The binder covers an arginine-rich surface of helices, neighboring loops and a little strand on an HTH hxlR-type domain-containing protein from Actinoplanes sp. ATCC 53533. All structures and binding effects described here come from prediction, not from experiments at the bench.

Target sequence: MKNSRGISTVEFDRHISVATTRGDGADVVREIHAVLGEILKPRWAGPVLVDLAARGPGRYTDLRDRLAGADGPHVHNQSLSGALRRLQRHALITQEPADQGGEYTLTPLGAELADYLARLDRWSRRHRDRLRLDFRRGAAGAAGAAGAAGRSGEKLSR

Starting binder, an 83-residue minibinder and the first lead: GPSLAEAEELRRAFAEVAAERGADDFVIDEDMFESFYEEYRKYARRGMSPRDFARLFLAAMDDDNDDIFDELDDLLDDFDDDD

The two are predicted to dock like this:
């Protein structure tokens, strides 16, 4: 993991110089990559925003449990904590004081981003075949689709 | 009892390591801490100290990467027959 911002600064600088002459192309690329690389880079950042939009406010353990789901991936505390810290730093979520429940909630800006992410999710699901996302079965945590569902020992940690 | 003292030690370790890393803005409320302590206990049975857990945790958090904890959990699952 070389850069926490995702995209090379030198590469952006070259594009900006050209775009200043020709309009906003390099600016659009920079803004999209900033959102992806600075805000949504933590694994759980996008899912937290979508979860808060769909299910409302929640305490830390509520979010952890809602994200884990019966068929969801394992949610490590450092990953979720990192995502929450990142979203708070970017003013996309806020947390109520502990004496008022300590719940995380979307800010208005966070709700807007969550809406875009939910639309992207619906769009990708609608076009799964044309986007060649049919490998979701095979990509379902490696073991899932190919009969891995019959591997009873996959959760021996319990 | 011992688990209360261990929880207090872990909370102190997080505070000390966060200060060392300049992460004073990372606030751990009671709900979060209960979850962290539950996770810490899994590794403490294998000898991980509170300070080592806090260091690993905060480093992984800064890297936005949970590979090390996925690997640790896989190891615990494979060898969790009697410790």
């Amino acid at each position: 993991m070389k850069n926490s911002r995702g995209i090379s600064t030198v590469e952006f600088d070259r594009h900006i110089s050209v775009a200043t002459t020709r309009g906003d192309g390099a600016d659009v690329v920079r803004e999209i990559h900033a959102v992806l690389g600075e805000i949504l880079k933590p694994r759980w950042a996008g899912p937290v925003l979508v979860d808060l939009a769909a299910r409302g406010p929640g305490r830390y353990t509520d979010l952890r449990d809602r994200l884990a789901g019966a068929d969801g991936p394992h949610v490590h505390n450092q990953s979720l904590s990192g995502a929450l810290r990142r979203l708070q730093r970017h003013a996309l979520i806020t947390q109520e004081p502990a004496d008022q429940g300590g719940e995380y909630t979307l800010t208005p800006l966070g709700a807007e981003l969550a809406d875009y992410l939910a639309r992207l999710d619906r769009w990708s699901r609608r076009h799964r075949d044309r986007l060649r996302l049919d490998f979701r079965r095979g990509a379902a945590g490696a073991a899932g689709a190919a009969g891995a569902a019959g591997r009873s020992g996959e959760k021996l940690s319990r | 009892g011992p688990s209360l003292a261990e929880a207090e030690e872990l909370r102190r370790a997080f505070a000390e390591v966060a200060a060392e890393r300049g992460a004073d803005d990372f606030v751990i409320d009671e709900d979060m801490f209960e979850s962290f302590y539950e996770e810490y206990r899994k590794y403490a049975r294998r000898g991980m100290s509170p300070r080592d857990f806090a260091r690993l945790f905060l480093a992984a958090m800064d890297d936005d990467n949970d590979d090390i904890f996925d690997e640790l959990d896989d190891l615990l699952d494979d060898f969790d027959d009697d410790d």

At the start, the binder's Met32 and Phe36 rest on target Tyr60, while its Phe26, Phe57, Met61 and Phe69 line the target stretch from His76 to Arg85. Acidic binder residues supply salt bridges and hydrogen bonds around them.

Status of D29Q with E39K: predicted affinity falls far below that of the current lead. Gln29 keeps the loop's hydrogen bond to target Gln95 and adds contacts with Glu96 and Ala98. In helix 2, Lys39 loses the bond that Glu39 makes to target Asn77, and the binder's Ser35 and Phe36 slip off Tyr60. Lysine cannot accept a hydrogen bond and may be unwelcome on so basic a surface, but either substitution could be responsible.

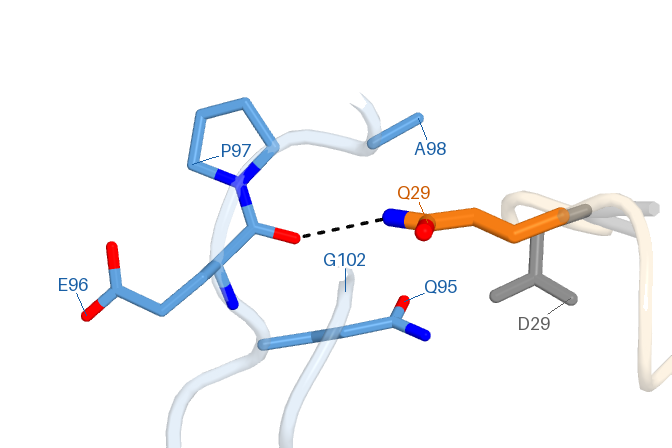
D29Q beside target Gln95, Glu96, Pro97, Ala98 and Gly102, with the old side chain gray, the new one orange and target residues blue. Throughout, dashed lines are the polar contacts of just the one model drawn; a bond that most other predictions lack is treated as absent in the text.

D66T, compared with the current lead, is predicted to be about equivalent. Asp66, in the loop before helix 4, forms a salt bridge with target Arg43, hydrogen-bonds to Ser79 and lies against His76. Neutral Thr66 only grazes Gln78 and Ser79, so the aspartate's contacts appear dispensable here. The substitution is not kept.

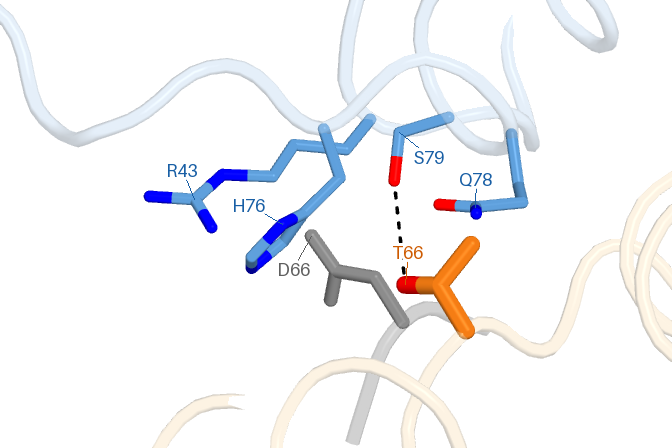
D66T with target Arg43, His76, Gln78 and Ser79.

According to the prediction, F26A with M61V makes the binder much worse at holding the target. Loop residue Phe26 covers target Ser81 and Arg85, whereas alanine scarcely reaches Arg85. Met61 in helix 3 spans target Gln78, Ser81, Gly82 and Arg85, but the shorter valine meets only Gln78. Shrinking both side chains probably leaves this helix poorly covered, though their shares of the loss are unknown.

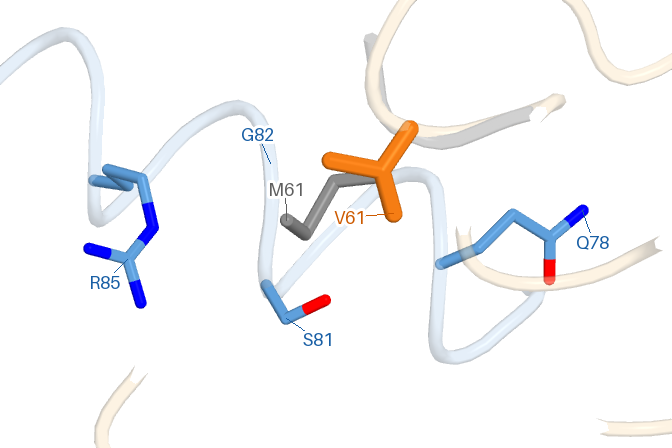
M61V with target Gln78, Ser81, Gly82 and Arg85.

Predicted binding strength for the K42H variant is higher than for the current lead, which it replaces. Neither lysine nor histidine at this helix 2 position makes a lasting target contact. Elsewhere, binder Glu39 gains a hydrogen bond to target His76 and the Ala60 backbone gains one to Gln78, while Asp66 loses its Arg43 salt bridge. Removing a positive charge may help the binder settle against a basic target.

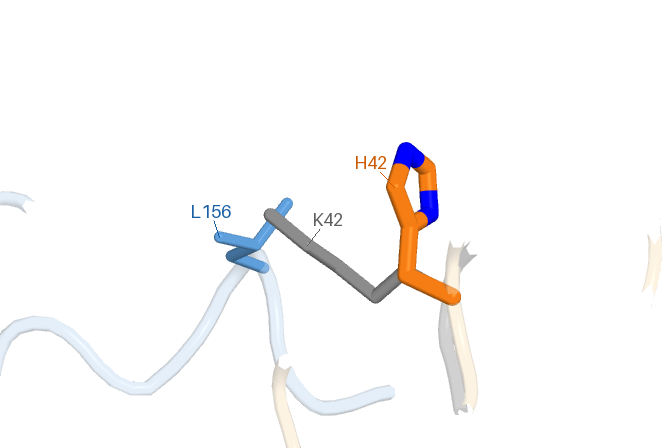
K42H with target Leu156.

If D29K and D66G are introduced, the predicted verdict for binding is severe impairment. Lys29 still hydrogen-bonds to target Gln95, but Gly66 gives up the aspartate's bonds to Ser79 and the Arg43 backbone. Binder Asp25 also loses its salt bridge to Arg89. Since threonine is tolerated at 66 in the earlier lead, glycine's flexibility or the charge reversal at 29 seems a likelier cause than the missing carboxylate at 66 alone.

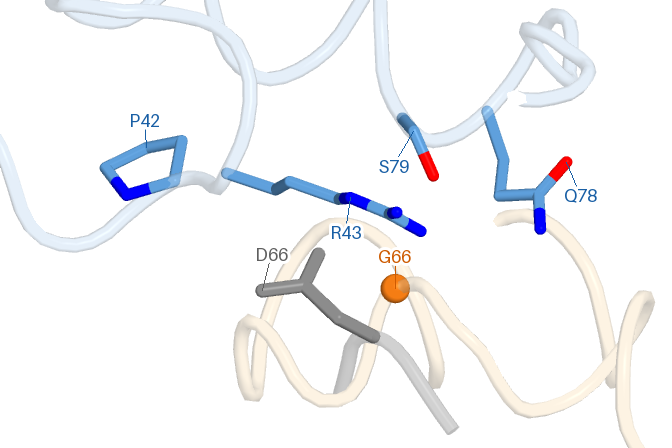
D66G with target Pro42, Arg43, Gln78 and Ser79.

Evaluated next, M61L is expected to bind about as strongly as the current lead. Leucine only brushes target Gln78, Ser81, Gly82 and Arg85, where methionine sits snugly. A hydrophobic side chain of similar size apparently suffices even with a looser fit. Met61 stays.

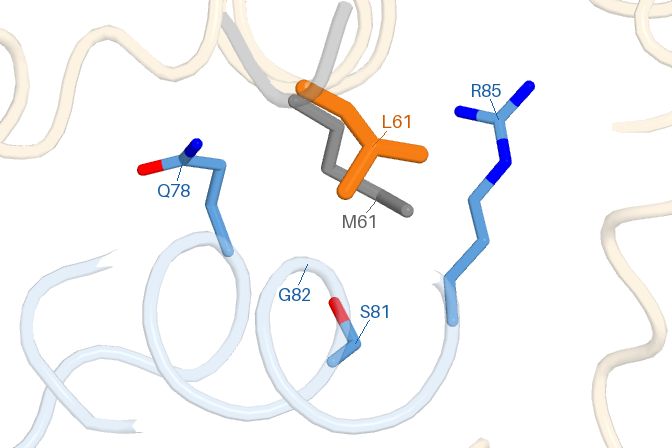
M61L with target Gln78, Ser81, Gly82 and Arg85.

Status of A23M with I68V: predicted affinity improves over the current lead, and both substitutions are carried forward. Loop residue 23 only skims target Arg85, whether alanine or methionine. In helix 4, valine loses isoleucine's faint contact with Gln78. Binder Met61 also withdraws from Gln78 and Arg85. The contacts do not explain the gain, and neither substitution can be credited alone.

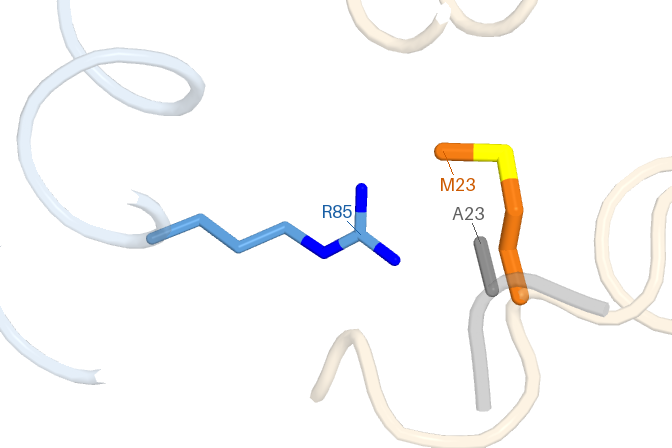
A23M with target Arg85.

For M61L with D74E against the current lead, the prediction is a tie. Leu61 keeps methionine's contact with target Ser81 but not with Gly82. In helix 4, Glu74 fails to retain the salt bridge from Asp74 to target Arg151. Both substitutions preserve side-chain character, which may be why they cost little. Neither is kept.

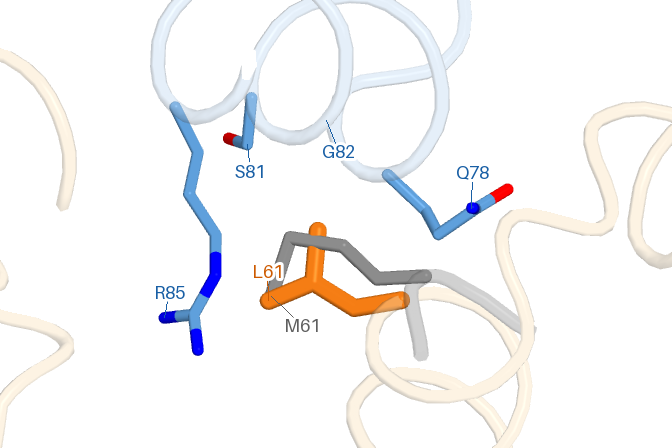
M61L with target Gln78, Ser81, Gly82 and Arg85.

According to the prediction, D74E alone makes the binder no better or worse at holding the target. The longer acid again has no persistent partner, suggesting that the bridge to Arg151, in a loop near the target's C-terminus, contributes little. The lead is unchanged.

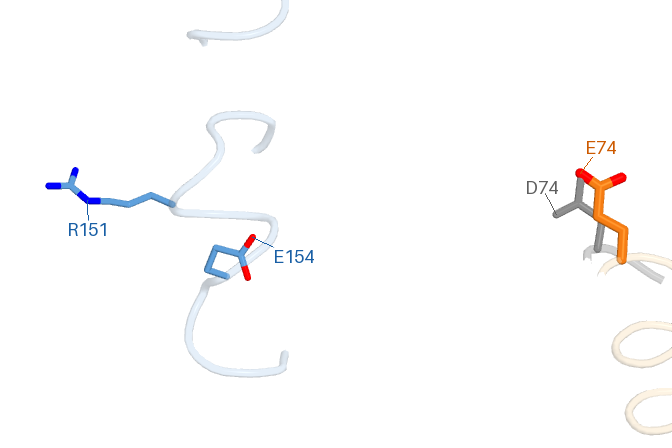
D74E with target Arg151 and Glu154.

Predicted binding strength for the M23Q and Y43W variant is far lower than for the current lead. Gln23 lies more closely on target Arg85 than methionine does, while Trp43 in helix 2 loses tyrosine's light touch on His76. The binder shifts, breaking hydrogen bonds from its Ser35 and Glu39 to target Asn77 and from Glu39 to His76. The bulkier indole may unseat helix 2, although Gln23 could also contribute.

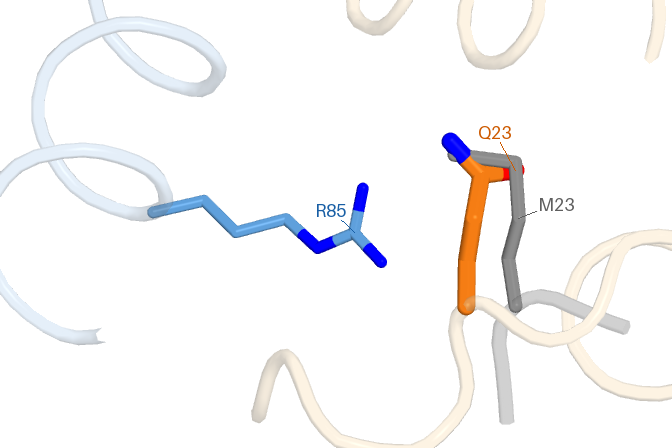
M23Q with target Arg85.

If M61L is introduced alone into this lead, the predicted verdict for binding is essentially no change. Leucine again touches target Ser81 and leaves Gly82, reinforcing the inference that methionine's exact shape is unnecessary. It is not adopted.

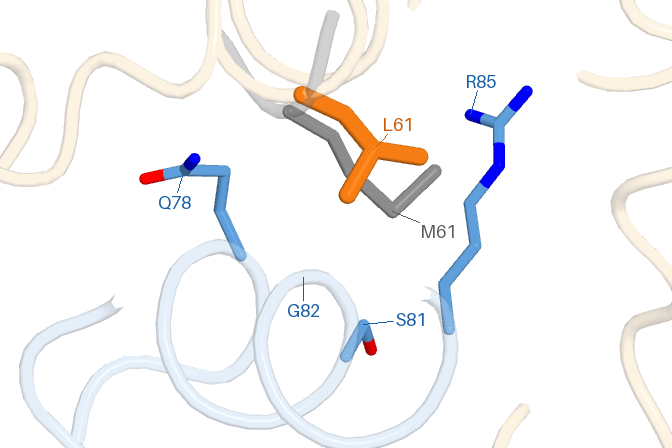
M61L with target Gln78, Ser81, Gly82 and Arg85.

On evaluation, D25Y is expected to bind about as well as the current lead. Loop residue Asp25 forms salt bridges with target Arg85 and Arg89, while tyrosine simply lies against Arg85. Aromatic rings pair well with arginine, so this contact may offset the lost charge. Asp25 remains.

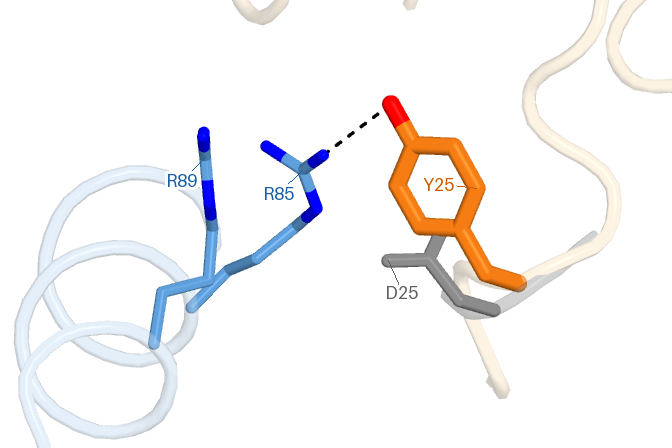
D25Y with target Arg85 and Arg89.

Status of D83Q: predicted affinity stays about level with the current lead. Neither side chain at the binder's C-terminus engages the target, so this charge probably matters little. The substitution is set aside.

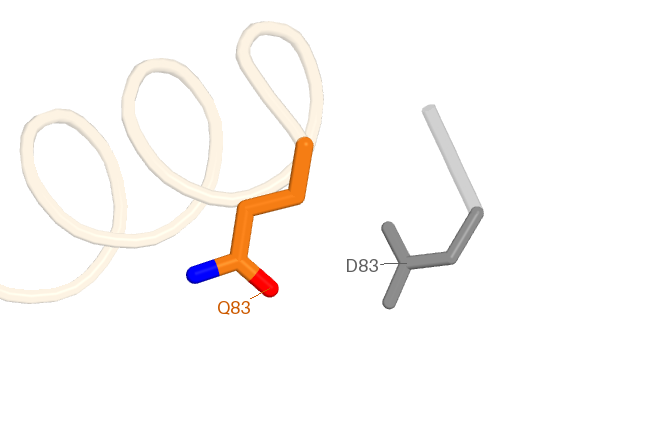
D83Q, with the old binder laid onto the new pose and no target residue near enough to draw.

F57M, compared with the current lead, is predicted to be far worse. Phe57 in helix 3 presses against target Asn77 and Gln78, whereas methionine hardly reaches Gln78. The binder moves, and its Phe26, Phe36 and Glu39 lose contacts with target Ser81, Tyr60 and His76, respectively. The rigid ring likely sets the spacing for the surrounding interface in a way that a flexible chain cannot.

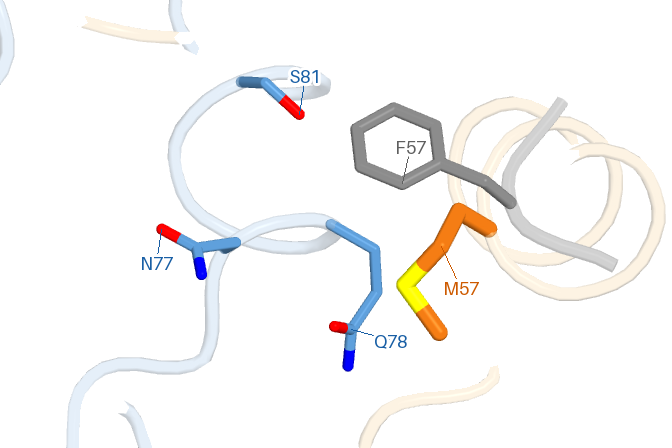
F57M with target Asn77, Gln78 and Ser81.

According to the prediction, D73W with D74L greatly weakens the binder's hold. In helix 4, Trp73 trades aspartate's hydrogen bond to target His76 for packing, and Leu74 abandons Arg151. The binder shifts, and its Ser35 and Glu39 lose their bonds to target Asn77. Because D74E loses the Arg151 bridge without penalty, the lost His76 bond, added bulk or reduced negative charge are more plausible causes.

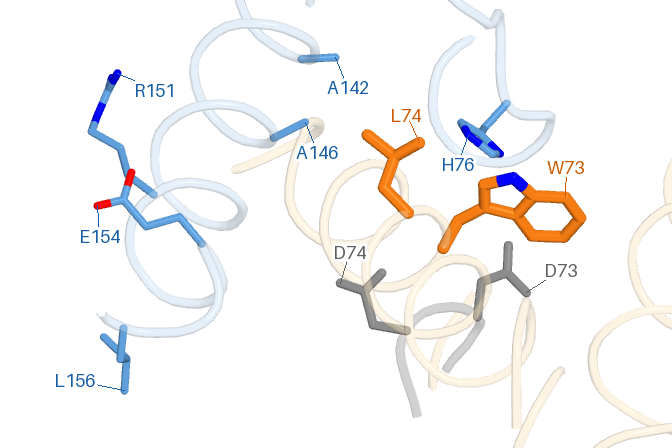
D73W and D74L with target His76, Ala142, Ala146, Arg151, Glu154 and Leu156.

The best design overall carries A23M, K42H and I68V. It is predicted to bind far better than the start, with a confidently modelled interface.

Final binder: GPSLAEAEELRRAFAEVAAERGMDDFVIDEDMFESFYEEYRHYARRGMSPRDFARLFLAAMDDDNDDVFDELDDLLDDFDDDD

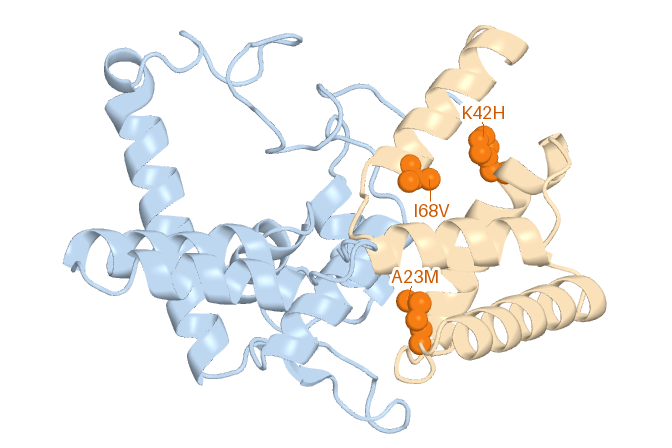
The final complex, with the target pale blue, the binder pale orange and side chains that differ from the start as orange spheres.

The predictions favor a hydrophobic center surrounded by acidic and polar groups. The clearest preference is for binder Phe57 against target Asn77 and Gln78. Beside it, the favored design has Phe26 over Ser81 and Arg85, methionine or leucine at 61 over Ser81, Met32 and Phe36 on Tyr60, and Phe69 on His76 and Gln78. Binder Ser35, Glu39, Asp70 and Asp73 provide hydrogen bonds around target His76 and Asn77, while Asp31 engages Arg59 and Thr61. Support for many of these roles comes from modelled contacts or paired substitutions only.

The models also prefer histidine to lysine at binder position 42, and Met23 together with Val68. Individual salt bridges from positions 25, 66 and 74 look replaceable. They argue against methionine at 57 and, with the uncertainty of paired substitutions, against lysine at 29 or 39, glycine at 66, small side chains at 26 and 61, and tryptophan at 43 or 73.